The target is an antitoxin SocA-like Panacea domain-containing protein from Thermoplasmatales.

Target sequence: MSMDYERKILLIGFLKYIGFNRKKIMQEDIDNRIKVQKLVYFGKALGLPLDYDFNLYLYGPYSSGLTKDYFNISDEEWANGKIDIPANVSDLLKQLKGRDALFLEIAATLHSIKTANPDASEDLLINIVTDIKSERLNGKSEAHKYVRDTFNFLKKVKLL

Starting minibinder sequence: MTPKEELIKYISYVLADLNVMNLELTKELFDSLPEDATPEEVAKKIEELFGPHDQEKLKIIFETLIEIIKENNGSKDLEETFKKYLKKI

A model of the two together, with the target as the first chain:
């Protein structure tokens, strides 16, 4: 079994876990693709064996390898997809998988920047992500509220 | 889109990937630039804030921003200004 095949089988198991079926994978839905990118990002951050490299892009952490695998799933591969998710990781992911794409984008951006800058204060992190997302979130005031609320959620669930 | 807005949009590509940018200095960059900052004012402030700390990292910052502007069909004035500052390094 190739390493690319094993990685894809684990991805498919994760997609099933977050509520995707074969039909949903086949749909052209940008929100679904954003959600997959961010949820796989958090799954990896929580220790799942999802071997994708993420870089910070305009819409938060993104992996081109994940996009490649996502669009190259056969029916046979789908049937065999499987991943073991520990209960503590599952409980945390359940709190994320019901969130919309925008929330997950902001959450993953906060997490990615804090991970790269572990000494950053809470205010610095919130303010810089507010600046970065101001245009997307219709202005600095609206962005600040959204980013702060998302940051506080991440602290509450122990992702930050 | 203004040069400041373009900078803020693209800087996220640099922040996490290479550990090149000091986050406090990045926030100072955003706060110190006037909303109507020219391409020259943007480039000069980047040089002033990041240059004293590490000239190699300054080079990487300009190189990365230039590539991102090109890939996203950004401002030619900003791209050329960053190229001018890169040549000085």
């Amino acid at each position: 079994m190739s390493m690319d095949y094993e990685r894809k089988i684990l991805l498919i198991g994760f997609l099933k876990y977050i509520g995707f079926n074969r039909k949903k994978i086949m749909q052209e839905d940008i929100d679904n693709r954003i959600k997959v990118q961010k949820l796989v990002y958090f799954g990896k951050a929580l220790g799942l064996p999802l071997d994708y490299d993420f870089n910070l892009y305009l819409y938060g952490p993104y992996s081109s390898g994940l996009t490649k695998d996502y669009f190259n799933i056969s029916d046979e591969e789908w049937a065999n997809g499987k991943i073991d998710i520990p209960a503590n990781v599952s409980d945390l992911l359940k709190q994320l998988k019901g969130r919309d794409a925008l929330f997950l984008e902001i959450a993953a951006t906060l997490h990615s920047i804090k991970t790269a800058n572990p000494d950053a204060s809470e205010d610095l992190l919130i303010n810089i992500v507010t600046d970065i997302k101001s245009e997307r979130l219709n202005g600095k005031s609206e962005a600040h509220k959204y980013v702060r609320d998302t940051f506080n959620f991440l602290k509450k669930v122990k992702l930050l | 889109m203004t040069p400041k807005e373009e900078l803020i949009k693209y800087i996220s590509y640099v922040l996490a990937d290479l550990n090149v940018m000091n986050l406090e200095l990045t926030k100072e960059l955003f706060d110190s630039l006037p909303e109507d900052a020219t391409p020259e004012e943007v480039a000069k402030k980047i040089e002033e804030l990041f240059g004293p700390h590490d000239q190699e990292k300054l080079k990487i910052i300009f190189e990365t921003l230039i590539e991102i502007i090109k890939e996203n069909n950004g401002s030619k004035d900003l791209e050329e200004t960053f190229k001018k500052y890169l040549k000085k390094i």

Every structure here is computed, and every statement about binding comes from a prediction of the interface, not from a measurement.

Q: The binder's F30, in helix 2, rests against the target's I128 and D131. What does F30Q do?

A: Predicted affinity falls sharply, and the variant cannot be placed on the target with confidence. Glutamine probably makes a poor substitute for a nonpolar ring lying against a helix. The starting design is kept.

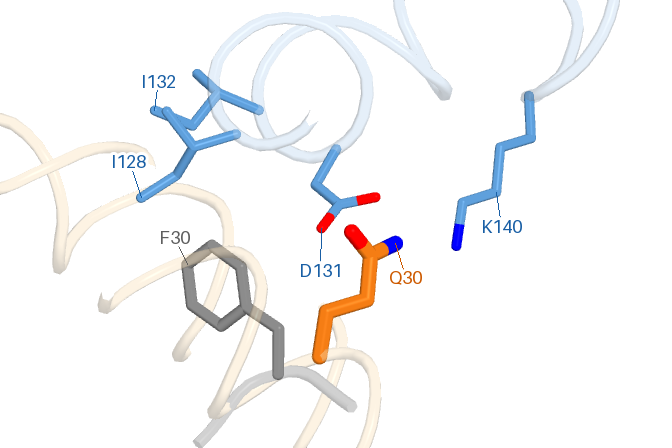
F30Q laid onto the earlier design's pose near target I128, D131 and I132, with the old side chain gray, the new one orange and target residues blue. The close-ups each come from a single predicted structure, whose polar contacts are dashed; the text goes by what most predictions agree on, which may be fewer bonds.

Q: In binder helix 1, I8 touches target D131 and I132, and S12 touches L56 and I132. V20, in helix 2, has no stable partner. How does I8K + S12V + V20T fare?

A: It comes out far ahead in the prediction and becomes the best design so far. K8 forms a salt bridge with D131, and V12 brings a nonpolar side chain to L56 and I132. T20 hydrogen-bonds to the target's N117 through backbone and touches A120. The binder's K9 also gains a salt bridge with E135, while F30 shifts from I128 to I132. Better matching of charged and nonpolar surfaces is a plausible reason, though no single edit can take the credit.

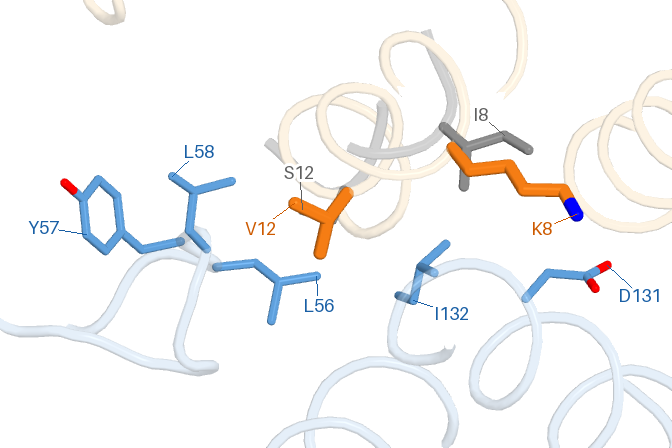
S12V and I8K with target L56, Y57, L58, D131 and I132.

Q: L23, in binder helix 2, sits against target I113, N117 and I128. What follows from L23V?

A: The variant is predicted to bind much worse, has no reliable pose and is dropped. Valine is still hydrophobic, but it is shorter and less suited to a helix, so it may fail to fill this largely nonpolar site.

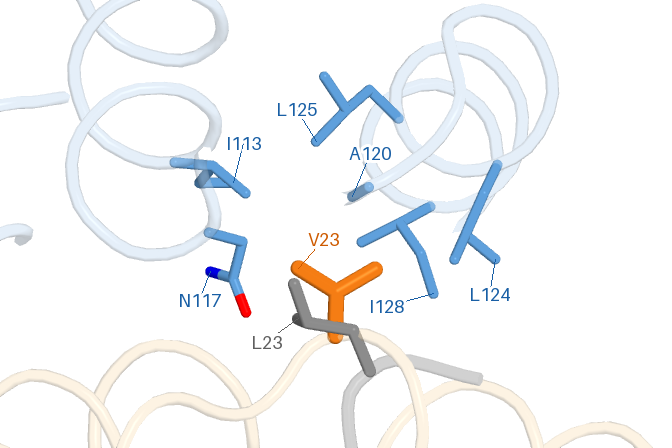
L23V with target I113, N117, A120, L124 and I128.

Q: The binder's loop residue N19 grazes target N117, while D17 in helix 1 and L49 in helix 3 make no lasting target contact. What about D17G + N19T + L49F?

A: The combination is computed to be strongly unfavorable and is set aside. No dependable pose emerges, and the old contacts offer little explanation. Glycine can weaken a helix, so the binder's own shape may suffer, but that is a guess.

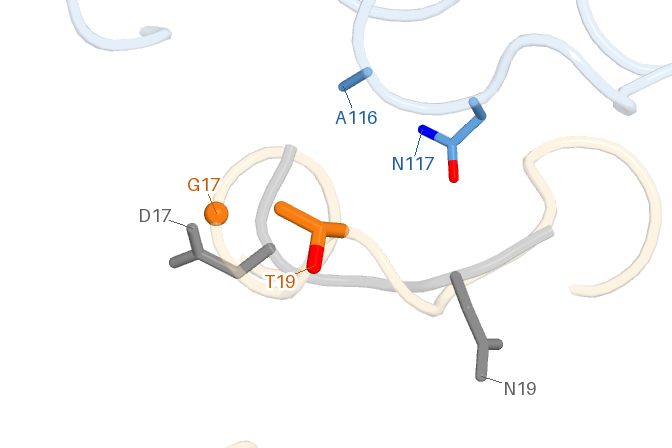
N19T and D17G laid onto the earlier design's pose near target A116 and N117.

Q: In binder helix 1, I11 brushes target I132 and A16 brushes L56, while the loop's N19 lightly meets N117. How does I11L + A16I + N19H compare?

A: It comes out far behind in the prediction, again without a trustworthy pose, and is not kept. Such light contacts do not explain the loss. This variant and the previous one both replace N19, which makes that residue a suspect without proving anything.

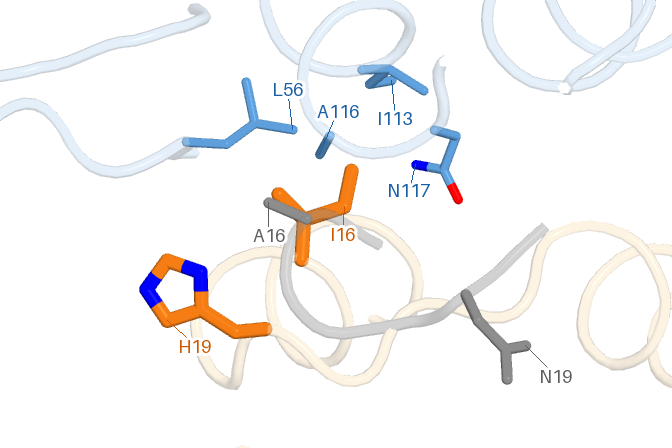
A16I and N19H with target L56, I113, A116 and N117.

Q: The binder's A16 only skims target L56, and I68 in helix 4 and E79 in helix 5 have no regular target partner. What is the effect of A16K + I68A + E79I?

A: Predicted affinity rises, and all three edits are carried forward. K16 lightly touches the target's N55 and L56, while A68 and I79 still make no stable contact. Elsewhere the binder's L23 picks up L124, and T20 loses A120. These small shifts do not clearly account for the gain.

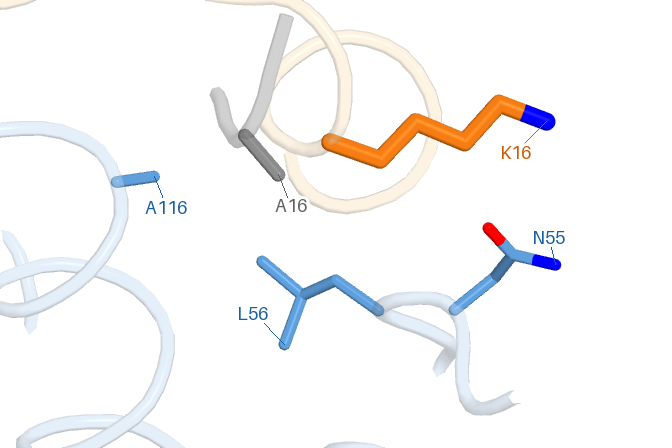
A16K with target N55, L56 and A116.

Q: K9, in binder helix 1, lies against target L58 and forms a salt bridge with E135. What happens with K9E?

A: Reversing the charge is computed to be highly unfavorable, so K9 stays. E9 still touches L58, but the bridge to E135 disappears, as does the neighboring one between binder K8 and target D131. The likely cause is that an acid now faces an acidic stretch of the target.

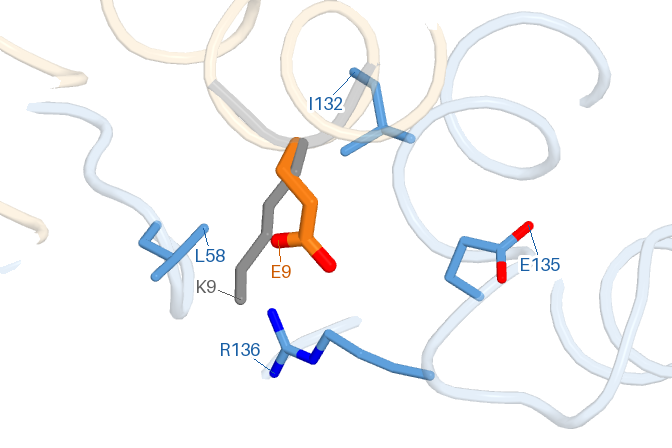
K9E with target L58, I132, E135 and R136.

Q: The binder's K8 pairs with target D131, L15 in helix 1 touches I132, and E71 in helix 4 has no consistent target contact. Where does K8S + L15I + E71Y land?

A: It lands far behind the best design so far in the prediction and is discarded. S8 merely grazes D131 and I132, with no salt bridge. I15 touches I113 and I132, Y71 finds no partner, and the binder's F30 loses I132. The missing charge at position 8 is a reasonable suspect, although the other edits may contribute.

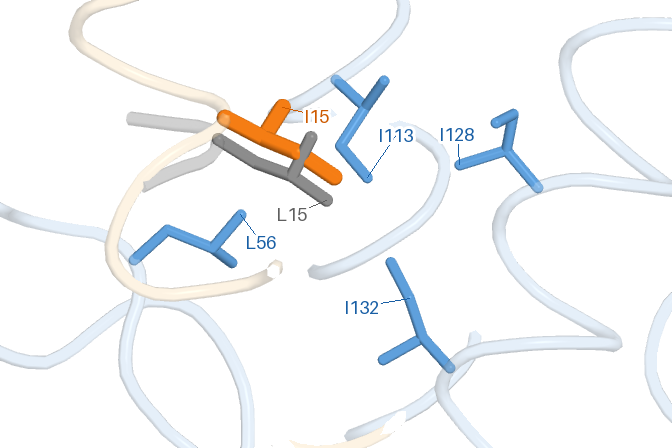
L15I with target L56, I113, I128 and I132.

Q: K27, in binder helix 2, touches target L124, N127 and I128 and makes a salt bridge with D131. What does K27Q change?

A: Predicted affinity is about the same, and K27 is retained. Q27 keeps only the L124 contact, and the binder's F30 loses I132. This salt bridge seems dispensable, perhaps because K8 already pairs with D131. A contact seen in a model need not contribute much.

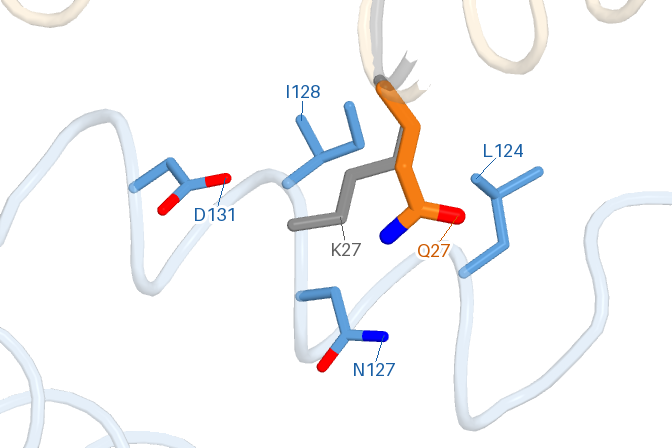
K27Q with target L124, N127, I128 and D131.

Q: The binder's F30 now rests on target D131 and I132. How does F30Y fare?

A: With one added hydroxyl, the variant is predicted to bind far worse and is dropped. Y30 only brushes I128, D131 and I132, and the binder's K8 loses its hold on D131, salt bridge included. Together with F30Q, this suggests that the site accepts polar groups poorly, even on an aromatic ring.

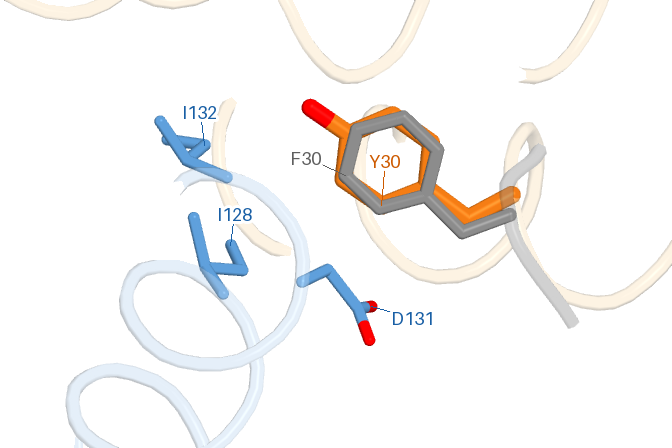
F30Y with target I128, D131 and I132.

Q: The binder's V12 touches target L56, Y57 and I132, and T20 has a backbone hydrogen bond with N117. V14, in helix 1, lacks a stable target contact. What comes of V12S + V14L + T20V?

A: Predicted affinity falls, and the edits are not kept. S12 retains only L56, and neither L14 nor V20 holds a target contact, though the binder's L18 gains A116. Lost nonpolar packing and the lost hydrogen bond are both plausible causes. Since positions 12 and 20 return to their starting residues, the result hints that at least one of them contributed to the earlier gain.

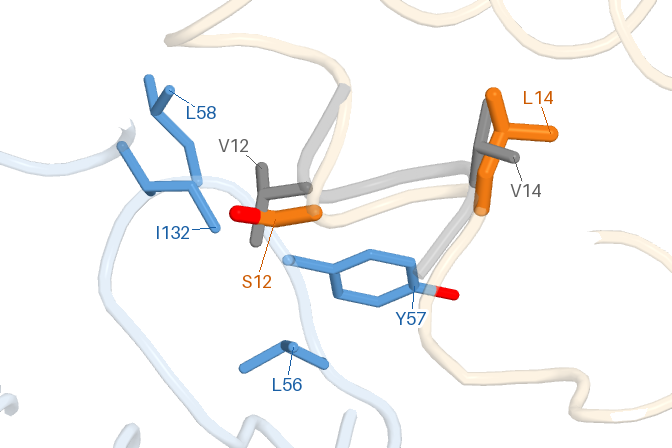
V12S and V14L with target L56, Y57, L58 and I132.

Q: L18, in the binder loop after helix 1, makes only glancing contact with target N117. What does L18F do?

A: The variant is predicted to bind better and becomes the best design so far. F18 itself still only grazes N117. Elsewhere in the binder, Y13 gains a hydrogen bond to the backbone of target L58, L15 reaches I113, and T20 hydrogen-bonds to D119. Meanwhile L23 loses I113, and K27 loses I128 and its bridge to D131. The benefit may be indirect, arising from a small change in how the binder sits.

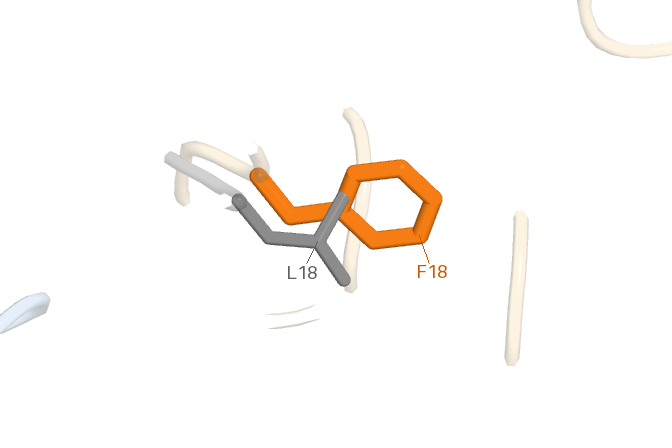
L18F, with no target residue close enough to be drawn.

Q: The binder's K9 touches target L58 and pairs with E135, K27 lies against L124 and N127, and F30 rests on D131. How does K9R + K27W + F30I compare?

A: Predicted affinity drops steeply, no convincing pose is found, and the variant is set aside. Arginine preserves the charge at position 9, while tryptophan adds considerable bulk at 27. Losing F30 is a likely contributor given the earlier substitutions there, but the three effects cannot be separated.

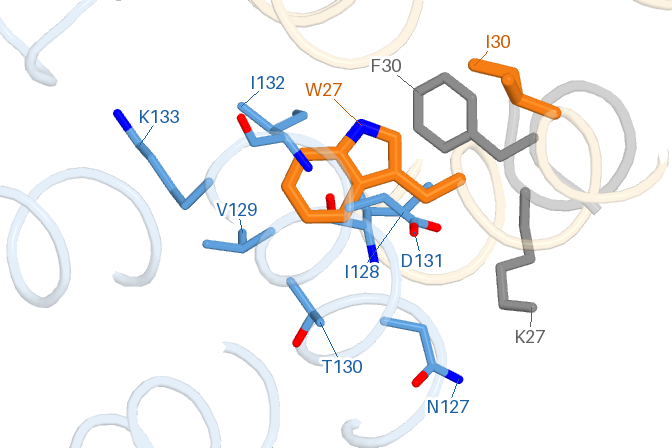
K27W and F30I laid onto the earlier design's pose near target N127, I128, D131 and I132.

Q: The binder's F30 lies against the target's acidic D131. What is the result of F30R?

A: The edit is computed to be very unfavorable and leaves the pose uncertain, so F30 stays. Arginine could pair with aspartate in principle, but the target's nonpolar I128 and I132 flank this spot. Phenylalanine's shape and nonpolar character appear to matter more here than a complementary charge.

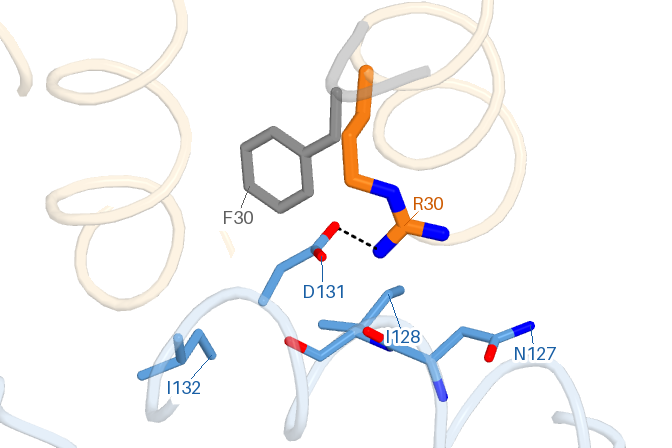
F30R with target N127, I128, D131 and I132.

Q: The binder's F18 just brushes target N117. What happens with F18Q?

A: The two designs come out roughly level in the prediction, and F18 is kept. Q18 lightly touches A116 and N117. The binder's K9 adds packing against E135 and L23 regains I113, while Y13 loses its hydrogen bond and L15 loses L56 and I113. Since glutamine serves about as well, the gain from L18F probably does not depend on an aromatic ring.

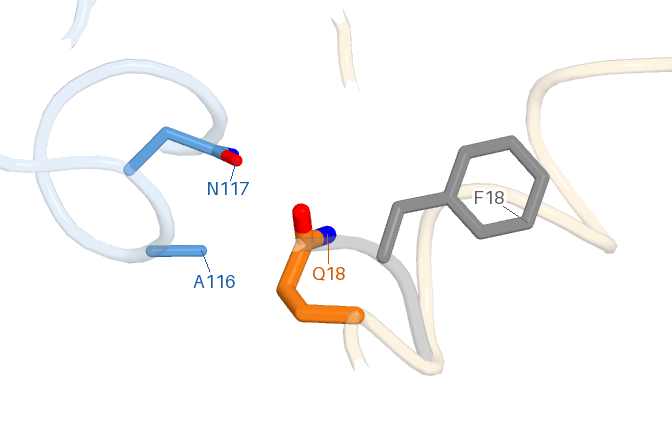
F18Q with target A116 and N117.

Q: In binder helix 2, L23 touches target N117 and L124, E24 touches L124, and D31 sits near the like-charged D131. How does L23F + E24R + D31A fare?

A: It is predicted to bind much worse and is not carried forward. F23 contacts I113, N117, A120, L124 and I128, R24 only skims L124, and A31 has no stable partner. Elsewhere the binder loses the K8 salt bridge, the L15 contact with L56 and the T20 bond to N117. The larger ring may push the binder out of position, though it is not tested alone. Wider contact at one site and removal of a like charge do not ensure a better interface.

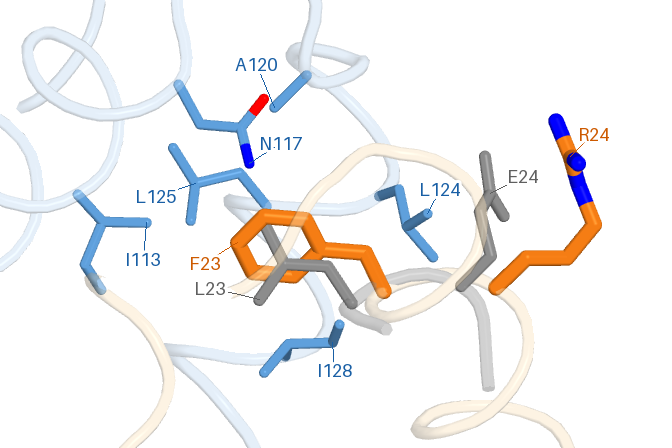
L23F and E24R with target I113, N117, A120, L124 and I128.

The best design overall carries I8K + S12V + A16K + L18F + V20T + I68A + E79I. It has a confidently modelled interface and is predicted to bind far better than the starting design.

Final sequence: MTPKEELKKYIVYVLKDFNTMNLELTKELFDSLPEDATPEEVAKKIEELFGPHDQEKLKIIFETLIEAIKENNGSKDLIETFKKYLKKI

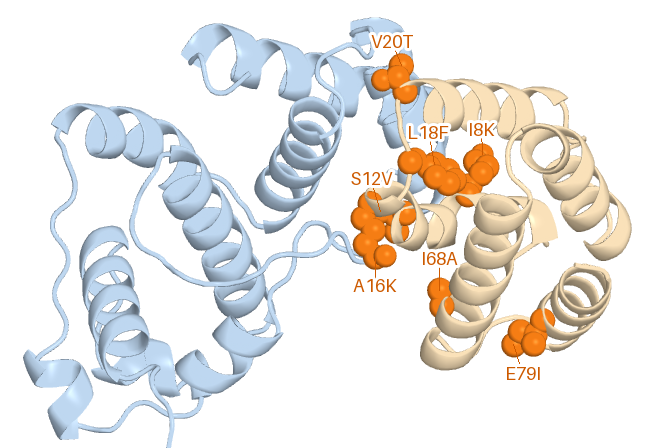
The whole final complex, with the target pale blue, the binder pale orange and side chains that differ from the start as orange spheres.

The predictions favor a binder whose first two helices cover the target's nonpolar L56, L58, I113, L124, I128 and I132 while offering positive charge to D131 and E135. In helix 1, that means lysines at 8 and 9, a small nonpolar residue such as valine at 12, and Y13 and L15 against the target's L56 to L58 loop. In helix 2, it means threonine at 20 for hydrogen bonding near N117 and D119, leucine at 23 and phenylalanine at 30. The evidence is firmest for binder positions 9, 23 and 30, each changed on its own. Support for K8, V12 and T20 comes from grouped edits, and for Y13 and L15 mainly from modelled contacts. Positions 18 and 27 each tolerate glutamine.

The predictions argue against an acid at binder position 9, a shorter side chain at 23, and polar or charged replacements at 30. More tentatively, they discourage extra bulk at 23, changes to N19, and edits that disturb the pairing of binder K8 with target D131.